Antibody Fv design against a DUF1653 domain-containing protein

The target was a DUF1653 domain-containing protein from the Terrabacteria group, possibly a single domain of it. Its site spanned strands and neighbouring loops, mixing charged, polar and hydrophobic side chains.

Target sequence: MREIEENKTYRHFKGNVYKVLFIGNDSEKTDENGNPVKVVIYKSNHDGKIWVRPYDNFISKVDKEKYPSAEQEYRFEMVD

Starting Fv: VH: DVQLQESGPSLVKPSQTLSLTCSVTGDSVTTNGWSWIRKFPGNRLEYMGYVSDEGDSYYNPSLKSRISITRDTSKNQYYLDLNSVTTEDTATYYCANRLLYYWGQGTLVTVSA VL: DIVLTQSPATLSVTPGNSVSLSCRASQSIAALLHWYQQKSHESPRLLIKAASTLASGIPSRFSGSGSGTDFTLSINSVETEDFGMYFCQQSFDYPLTFGGGTKLEIK

In silico complex, binder last:
């Protein structure tokens, strides 16, 4: 299982570059064990927008059936 | 294998619009992003912009008022239009994927009266 | 725009010797620096992606290193087909930018 690091730079497989700001908890969603869903809060390098997505989605692999020519194994890969 | 081929005129007059086509095979203009780059005499490379897999475009600010990058999903092609050209736009124009891993062979466009 | 400064502008080498080419970025670009070879009348050919990853089909005598602002392309035991232009390119921020190039020529 991959560990995401705060303050590190990640490249999305489509080419956009982001900085992970925080790992947090969703205040309204829980997982199958009753724990808050973890989220990744990250900032776009290009336009400065701040995004959030579930941690498990952030660490997931590229769907190679949908994107067969993708060069990355993971949707986000650390570049520093 | 992804292949890219530029086509269009090799000579354009000043003040006209330079229009180029990139034909893509081995991948789709709807599942990837695609870029234009040019190389000036003297070996200077300039990134011009891209069209995304969703059809949105990015343009280098140095060209923003003059450039358009579009696509035709039925033909699997994307296009460069550069308005109001001058002799300083003489360059070899390349199409490439958004990450610049695959390049076309390039086409020399000369802007001359 | 992020400026990439390549040095030297020209590098003369006898085949069989090893060389290193430098690319310096005007700000940190993490490891998002790529190297290309371009021979006369050809399109650029990707050699190294993300500072150190050898592109598919590129001989192992090519290698890359660096992170942040200082990057190096190394060619171990230069062969005659290696002469030509070498460019670095950053993908950290838009617009993407290229270095001015290093010409590798026979000594």
């Amino acid at each position: 299982m991959r560990e995401i690091e705060e303050n590190k730079t990640y490249r999305h497989f489509k080419g956009n570059v982001y900085k992970v700001l925080f790992i947090g908890n969703d205040s309204e969603k829980t997982d199958e064990n009753g724990n808050p869903v973890k989220v990744v809060i990250y900032k776009s390098n290009h336009d400065g927008k701040i995004w959030v997505r579930p941690y498990d989605n952030f660490i997931s692999k590229v769907d190679k059936e949908k994107y067969p020519s993708a060069e990355q194994e993971y949707r986000f890969e650390m570049v520093d | 294998d992804v292949q890219l081929q530029e086509s269009g005129p090799s000579l354009v007059k000043p003040s006209q619009t330079l229009s180029l086509t990139c034909s893509v095979t081995g991948d789709s203009v709807t599942t990837n992003g695609w870029s234009w780059i040019r190389k000036f005499p003297g070996n200077r490379l300039e990134y011009m912009g891209y069209v995304s897999d969703e059809g949105d475009s990015y343009y280098n600010p140095s060209l923003k008022s003059r450039i358009s990058i579009t696509r035709d999903t039925s033909k699997n092609q994307y296009y460069l239009d550069l308005n109001s050209v001058t002799t300083e736009d003489t360059a070899t124009y390349y199409c490439a994927n958004r990450l610049l891993y695959y390049w076309g062979q390039g086409t020399l466009v000369t802007v001359s009266a | 725009d992020i400026v990439l400064t390549q040095s030297p502008a020209t590098l003369s080498v006898t085949p069989g010797n090893s060389v290193s080419l430098s690319c310096r970025a005007s700000q940190s670009i993490a490891a998002l620096l790529h190297w290309y070879q371009q021979k006369s009348h050809e399109s650029p050919r990707l050699l190294i992606k993300a500072a150190s990853t050898l592109a598919s089909g590129i001989p192992s005598r090519f290698s890359g290193s660096g992170s942040g602002t200082d990057f190096t392309l190394s060619i171990n035991s230069v062969e005659t087909e290696d002469f030509g232009m070498y460019f670095c390119q950053q993908s950290f921020d838009y617009p993407l930018t290229f270095g001015g190039g290093t010409k590798l020529e026979i000594k």

None of these antibodies was made or assayed; all structures and outcomes are predictions. Binder residues carry H: (heavy chain) or L: (light chain), and unprefixed residues, such as histidine H46, belong to the target. Numbering is sequential along each chain and follows no antibody scheme.

At the start, the heavy chain contacted K14, N16, H46, S69 and E71, while the light chain met R11, V17, N45, E71, V79 and D80. Each variant was built on and compared with the template, meaning the best design up to that point.

Variant 1. H:Y101W enlarged a CDR-H3 tyrosine that lay against E71. L:F92H replaced a CDR-L3 phenylalanine that rested on V17 and N45, with a backbone hydrogen bond to the latter. The pair was predicted to be severely damaging and was dropped. No reliable binding pose emerged, so contacts could not show which substitution was responsible.

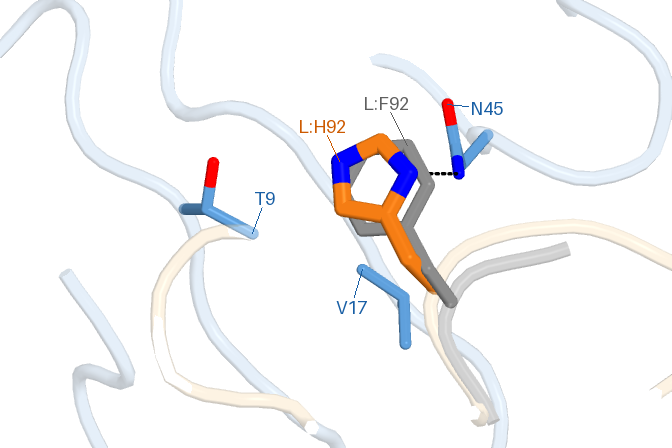
L:F92H near T9, V17 and N45, with the old side chain gray, the new one orange and target residues blue. Each close-up shows one of several predicted models, with close polar atoms joined by dashes; a bond that most other predictions lack is treated as absent in the text.

Variant 2. H:Y101S removed the ring lying against E71, and L:D93A removed a carboxylate that grazed N45 and H46. The modelled interface improved, and this became the template. H:S101 and H:N97 now hydrogen-bonded to E71 and H:L99 packed against it, replacing a hydrogen bond from H:Y102 and a salt bridge from L:K49. L:A93 made no steady contact. The small serine may have let CDR-H3 settle around E71, although neither substitution was tested alone.

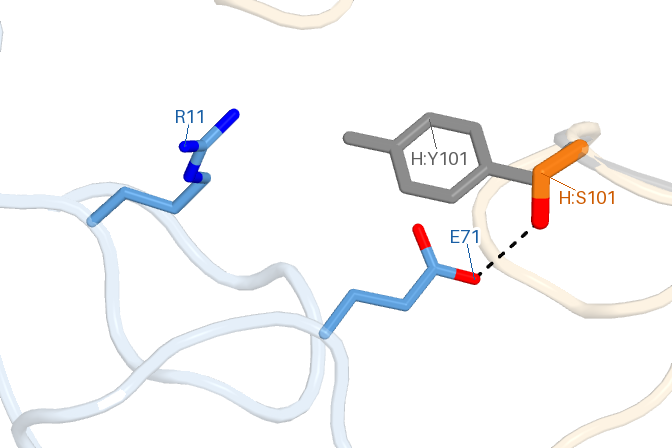
H:Y101S with R11 and E71.

Variant 3. H:D27T changed the CDR-H1 aspartate hydrogen-bonded to S69, and H:Y50Q changed a CDR-H2 tyrosine in marginal contact with N16. The modelled interface deteriorated sharply, and the template was kept. The Fv could not be placed with confidence. Threonine may have been a poorer partner for S69, or the tyrosine may have supported nearby loops.

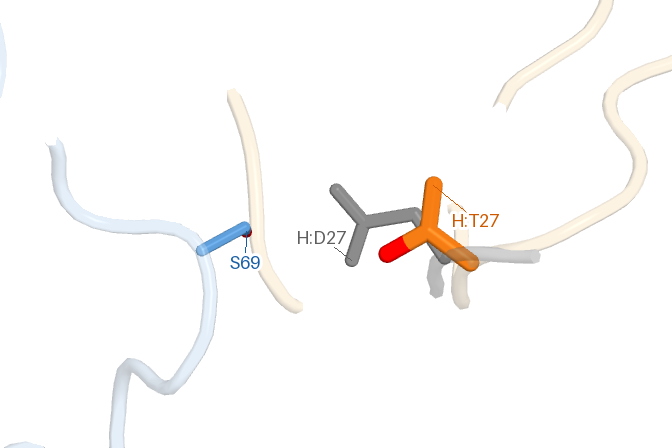
H:D27T beside S69.

Variant 4. H:R98K replaced the arginine hydrogen-bonded to N16 and the K14 backbone, while H:L99T replaced the leucine against E71. Together they were predicted to be deleterious and were not retained. Lysine preserved the hydrogen bonds, but threonine only brushed K14, G15 and E71, and L:F92 lost its packing on V17. This suggested a cost in packing, as threonine offers less nonpolar surface than leucine.

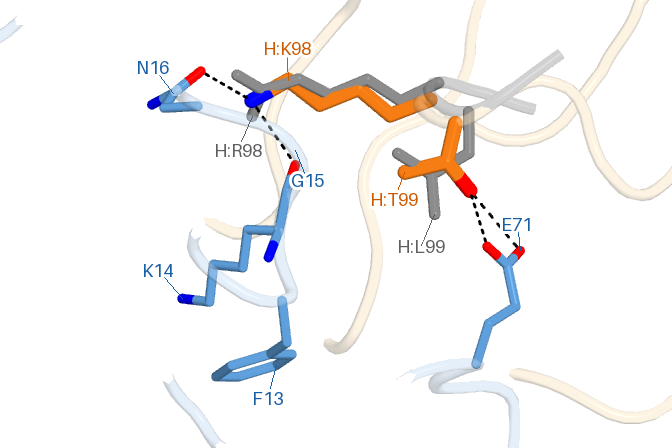
H:L99T and H:R98K with K14, G15, N16 and E71.

Variant 5. H:L99D and H:S101R put charges in place of the leucine packed against E71 and the serine hydrogen-bonded to it. The modelled interface deteriorated, leaving the template unchanged. H:D99 formed a salt bridge with R11, and H:R101 and L:K49 did so with E71. However, H:D99 also sat close to E71, and the H:N97 hydrogen bond disappeared. Like-charge repulsion and lost packing probably outweighed the new ion pairs.

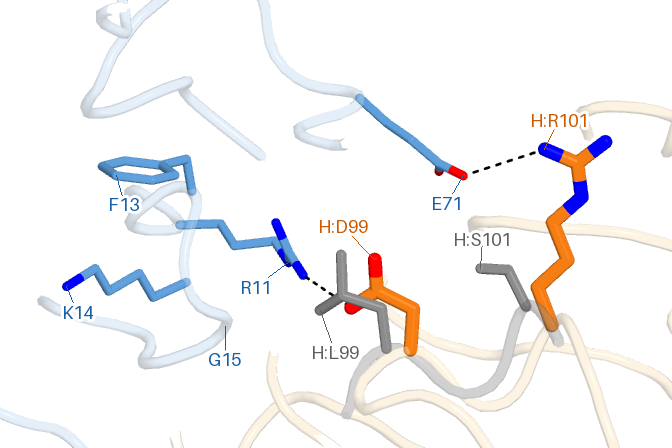
H:L99D and H:S101R with R11, K14, G15 and E71.

Variant 6. H:R98Y exchanged the arginine bonded to N16 and the K14 backbone for an aromatic residue, and L:F92L removed the ring on V17 and N45. This was predicted to be strongly deleterious and was discarded. There was no dependable pose to inspect, though a rigid tyrosine seemed unlikely to reproduce arginine's hydrogen-bond geometry.

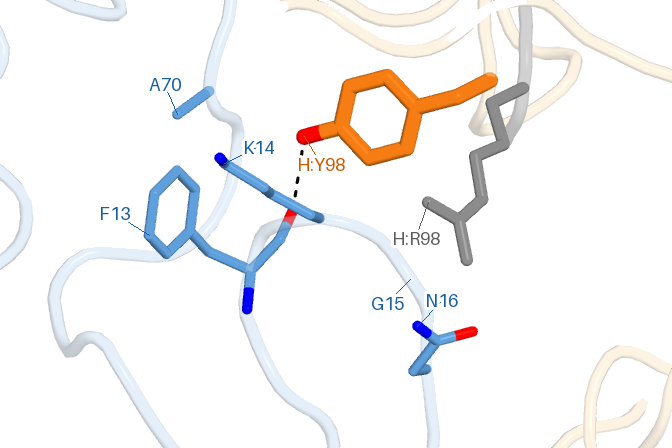
H:R98Y among F13, K14, G15, N16 and A70.

Variant 7. H:D53Y replaced the CDR-H2 aspartate that packed and formed a salt bridge with K14. L:L32Q replaced the CDR-L1 leucine nestled against R11, V17 and V79. The predicted damage was large, so the template stood. The binding orientation became uncertain, plausibly because a charge partner was removed while a hydrophobic contact was made polar.

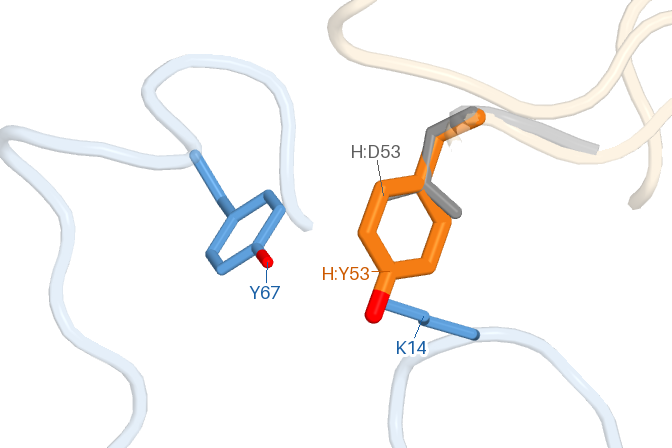
H:D53Y near K14 and Y67, with the variant superimposed on the template's pose.

Variant 8. H:S101Y restored tyrosine where serine hydrogen-bonded to E71, and L:A93N changed an alanine without steady target contact. The modelled interface deteriorated, and neither was kept. L:N93 skimmed N45 and H46. E71 returned to its starting partners, H:Y101, H:Y102 and L:K49, and lost H:N97 and H:L99. The reversal supported the idea that the residue at H:101 governed how the loop met E71.

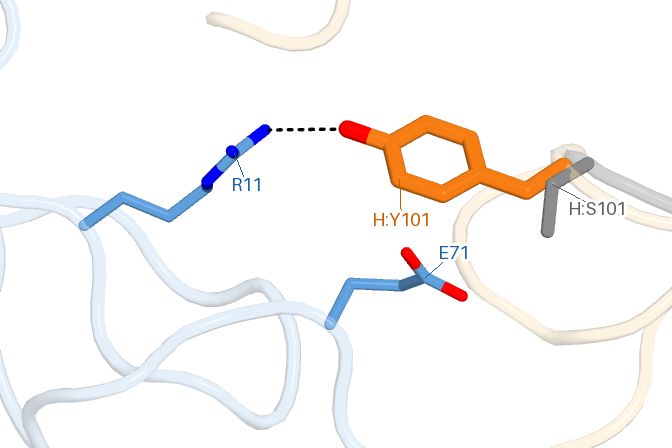
H:S101Y with R11 and E71.

Variant 9. H:R98M removed the guanidinium group of the residue bonded to N16 and the K14 backbone, and L:A30K lengthened an alanine resting on V79. The combination was predicted to be highly damaging and was rejected. L:K30 packed and formed a salt bridge with D80, and H:T31 reached Y67, but methionine scarcely met K14 and N16. H:N97 and H:L99 let go of E71, and L:F92 of V17. Losing the hydrogen bonds at H:98 may have loosened the surrounding interface.

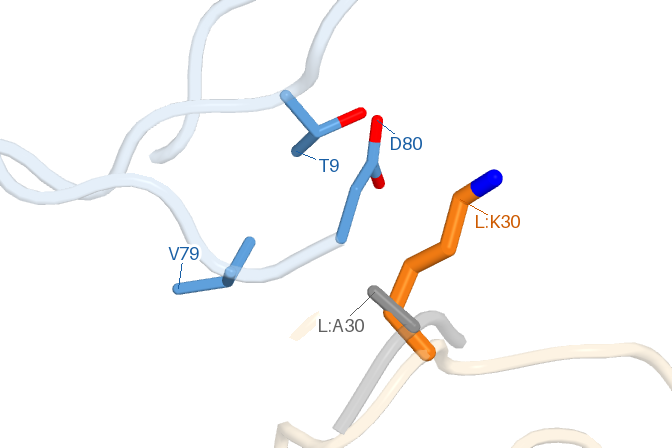
L:A30K with T9, V79 and D80.

Variant 10. L:I29V trimmed a residue with no stable target contact, and L:A31S added a hydroxyl where the binder's backbone hydrogen-bonded to that of V79. The pair was predicted to be neutral, and the template stayed. L:V29 remained out of contact, while serine kept the backbone pairing and added its own bond to the V79 backbone. That bond may only have repaid the cost of taking the hydroxyl out of water.

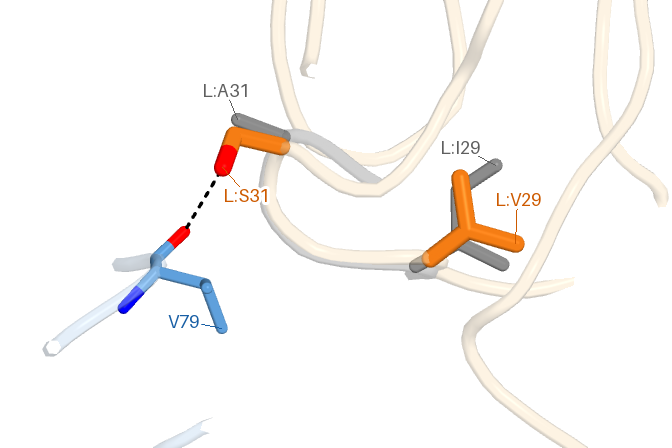
L:A31S and L:I29V beside V79.

Variant 11. H:Y50D replaced the tyrosine that grazed N16, and L:F92N replaced the phenylalanine on V17 and N45. The modelled interface deteriorated greatly, and the variant was set aside. No trustworthy pose was obtained. As in the earlier variants at these positions, the original rings may have supplied packing that their replacements could not.

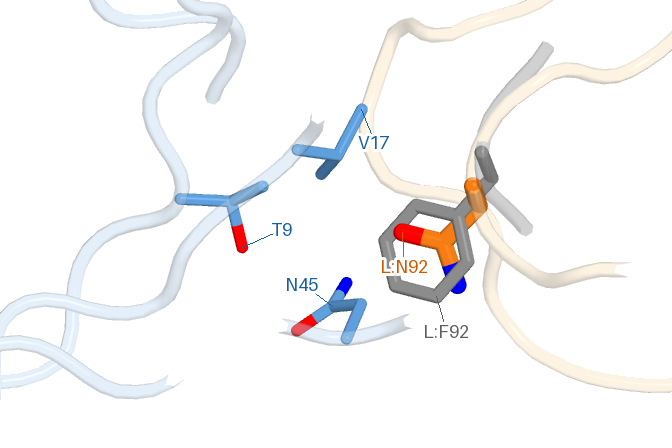
L:F92N with T9, V17 and N45.

Variant 12. H:R98Q shortened the side chain bonded to N16 and the K14 backbone, while H:S101Y replaced the serine bonded to E71. The result was predicted to be deleterious and was not carried forward. Glutamine hardly reached K14 or N16. Tyrosine lay against E71, the L:K49 salt bridge returned and H:T31 met Y67, but E71 lost H:N97 and H:L99, and V17 lost L:F92. Both substitutions may have disturbed the seating of CDR-H3.

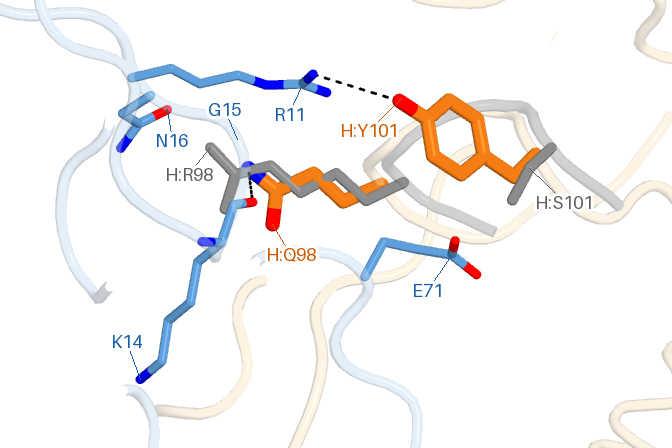
H:R98Q and H:S101Y with R11, K14, N16 and E71.

Variant 13. H:W34F and L:I29V reduced residues that lacked steady target contact, and L:A31K extended the alanine paired with the V79 backbone. The set was predicted to be advantageous and became the template. L:K31 kept the backbone hydrogen bond and also packed against V79, presumably through its methylene groups. H:F34 and L:V29 stayed out of contact. The added packing was a plausible cause, but effects within the Fv could not be excluded.

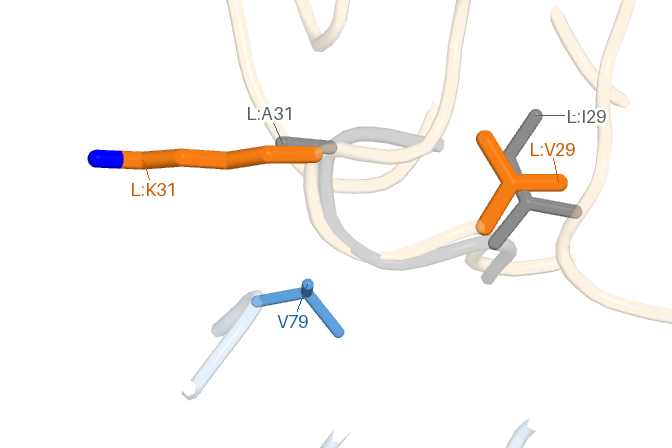
L:A31K and L:I29V beside V79.

Variant 14. H:N32S shortened an asparagine hydrogen-bonded to S69, and L:Y94M replaced a tyrosine that only brushed N16 and H46. The modelled interface improved, and both entered the template. H:S32 retained just a glancing contact with S69, whereas L:M94 packed against H46. Flexible methionine may have fitted the histidine ring well enough to offset the lost bond, though the two effects were not separated.

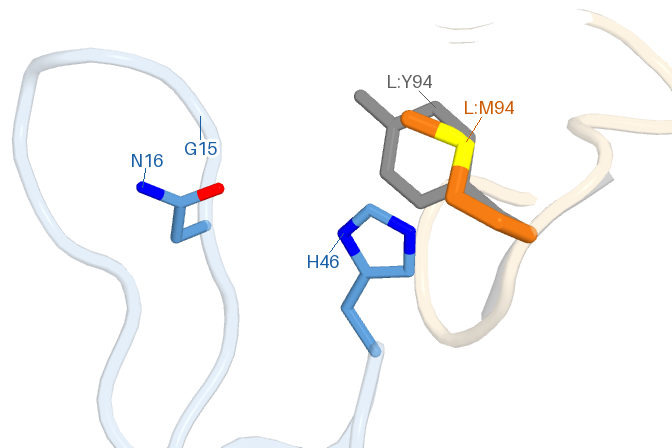
L:Y94M with G15, N16 and H46.

Variant 15. H:N97I replaced a hydrogen-bond partner of E71, H:R98S cut back the arginine bonded to N16 and the K14 backbone, and L:S91G removed a side chain grazing V17. The modelled interface deteriorated severely, so the template was retained. Neither new heavy-chain residue held a target contact, and L:G91 still only grazed V17. H:D27 lost its bond to S69, H:D53 stopped packing on K14, and H:L99 shifted from E71 to G15. New packing of H:T31 on Y67 and L:A30 on D80 suggested that the Fv had slipped without its polar anchors.

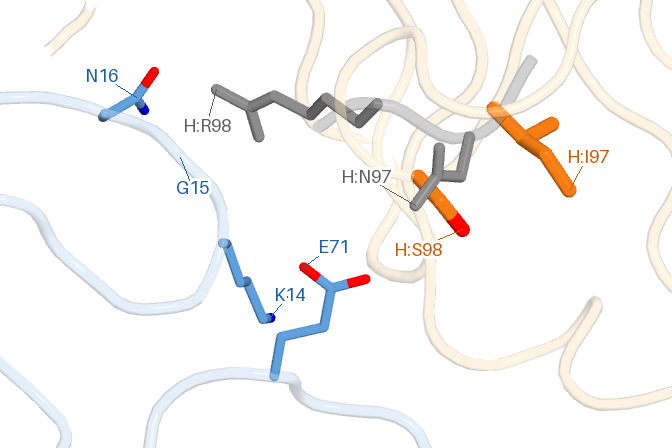
H:R98S and H:N97I with K14, G15, N16 and E71.

Variant 16. H:S101K replaced the serine bonded to E71, while H:Y102R and L:A50E changed residues that lightly touched E71 and R11, respectively. The set was predicted to be damaging and was dropped. H:K101 packed against E71, both it and L:K49 formed salt bridges there, and L:E50 paired with R11. H:R102 made no steady contact, and H:L99 lost its packing on E71. Again, ion pairs seemed a poor exchange for the close fit seen with serine.

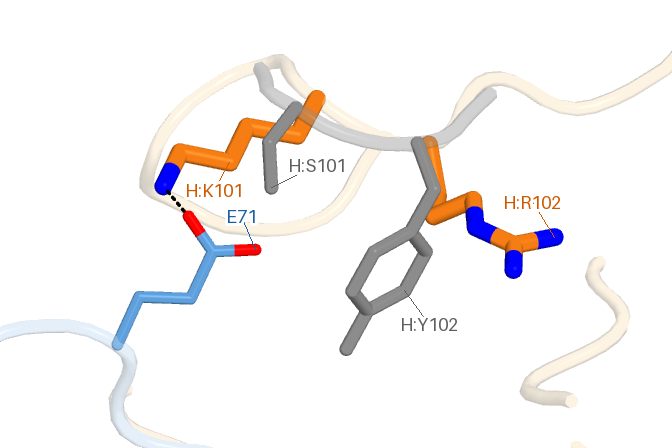
H:S101K and H:Y102R beside E71.

Variant 17. H:D53Q neutralized the aspartate paired with K14, L:L32M replaced the leucine against R11, V17 and V79, and L:S91V enlarged the serine at the edge of V17. These were predicted to be strongly deleterious, and the template remained. The complex had no well-defined pose. Loss of the salt bridge or a poorer fit near V17 could have been responsible.

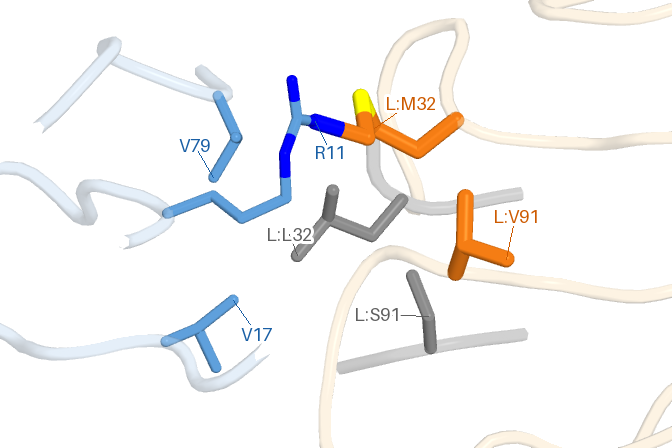
L:L32M and L:S91V with R11, V17 and V79.

The best design was variant 14, which carried H:N32S, H:W34F, H:Y101S, L:I29V, L:A31K, L:D93A and L:Y94M. Its interface was modelled with confidence and was predicted to be far better than that of the starting Fv.

Final Fv: VH: DVQLQESGPSLVKPSQTLSLTCSVTGDSVTTSGFSWIRKFPGNRLEYMGYVSDEGDSYYNPSLKSRISITRDTSKNQYYLDLNSVTTEDTATYYCANRLLSYWGQGTLVTVSA VL: DIVLTQSPATLSVTPGNSVSLSCRASQSVAKLLHWYQQKSHESPRLLIKAASTLASGIPSRFSGSGSGTDFTLSINSVETEDFGMYFCQQSFAMPLTFGGGTKLEIK

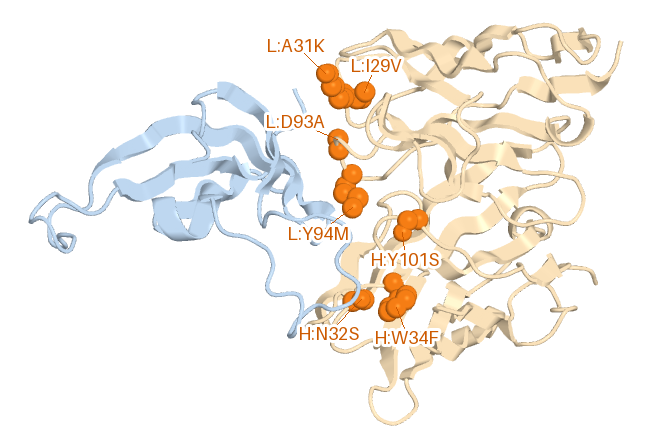
The final complex, with the target pale blue, the binder pale orange and side chains that differ from the start as orange spheres.

What the predictions favored for this target

In CDR-H3, the predictions favored a long hydrogen-bond donor at H:98, reaching N16 and the K14 backbone. Arginine was retained, and lysine was the only replacement seen to keep those bonds. E71 was best accommodated by hydrogen bonds from H:N97 and a small H:S101, with nonpolar packing from H:L99. Elsewhere in the final heavy chain, acidic H:D53 and H:E54 formed salt bridges with K14, H:D27 bonded to S69, and H:Y58 lay against H46.

In the light chain, they favored nonpolar contact: L:L32 against R11, V17 and V79, aromatic L:F92 against N45, and flexible L:M94 against H46. V79 was also covered by L:A30 and the long side chain of L:K31, whose backbone hydrogen bond persisted with alanine, serine or lysine.

The predictions argued against bulky residues at H:101, an acid at H:99 beside E71, and adding salt bridges at the expense of existing packing or hydrogen bonds. Every variant that altered H:D27, H:Y50, H:D53, L:L32 or L:F92 fared far worse. Because substitutions always came in groups, these preferences remained inferences about the individual positions.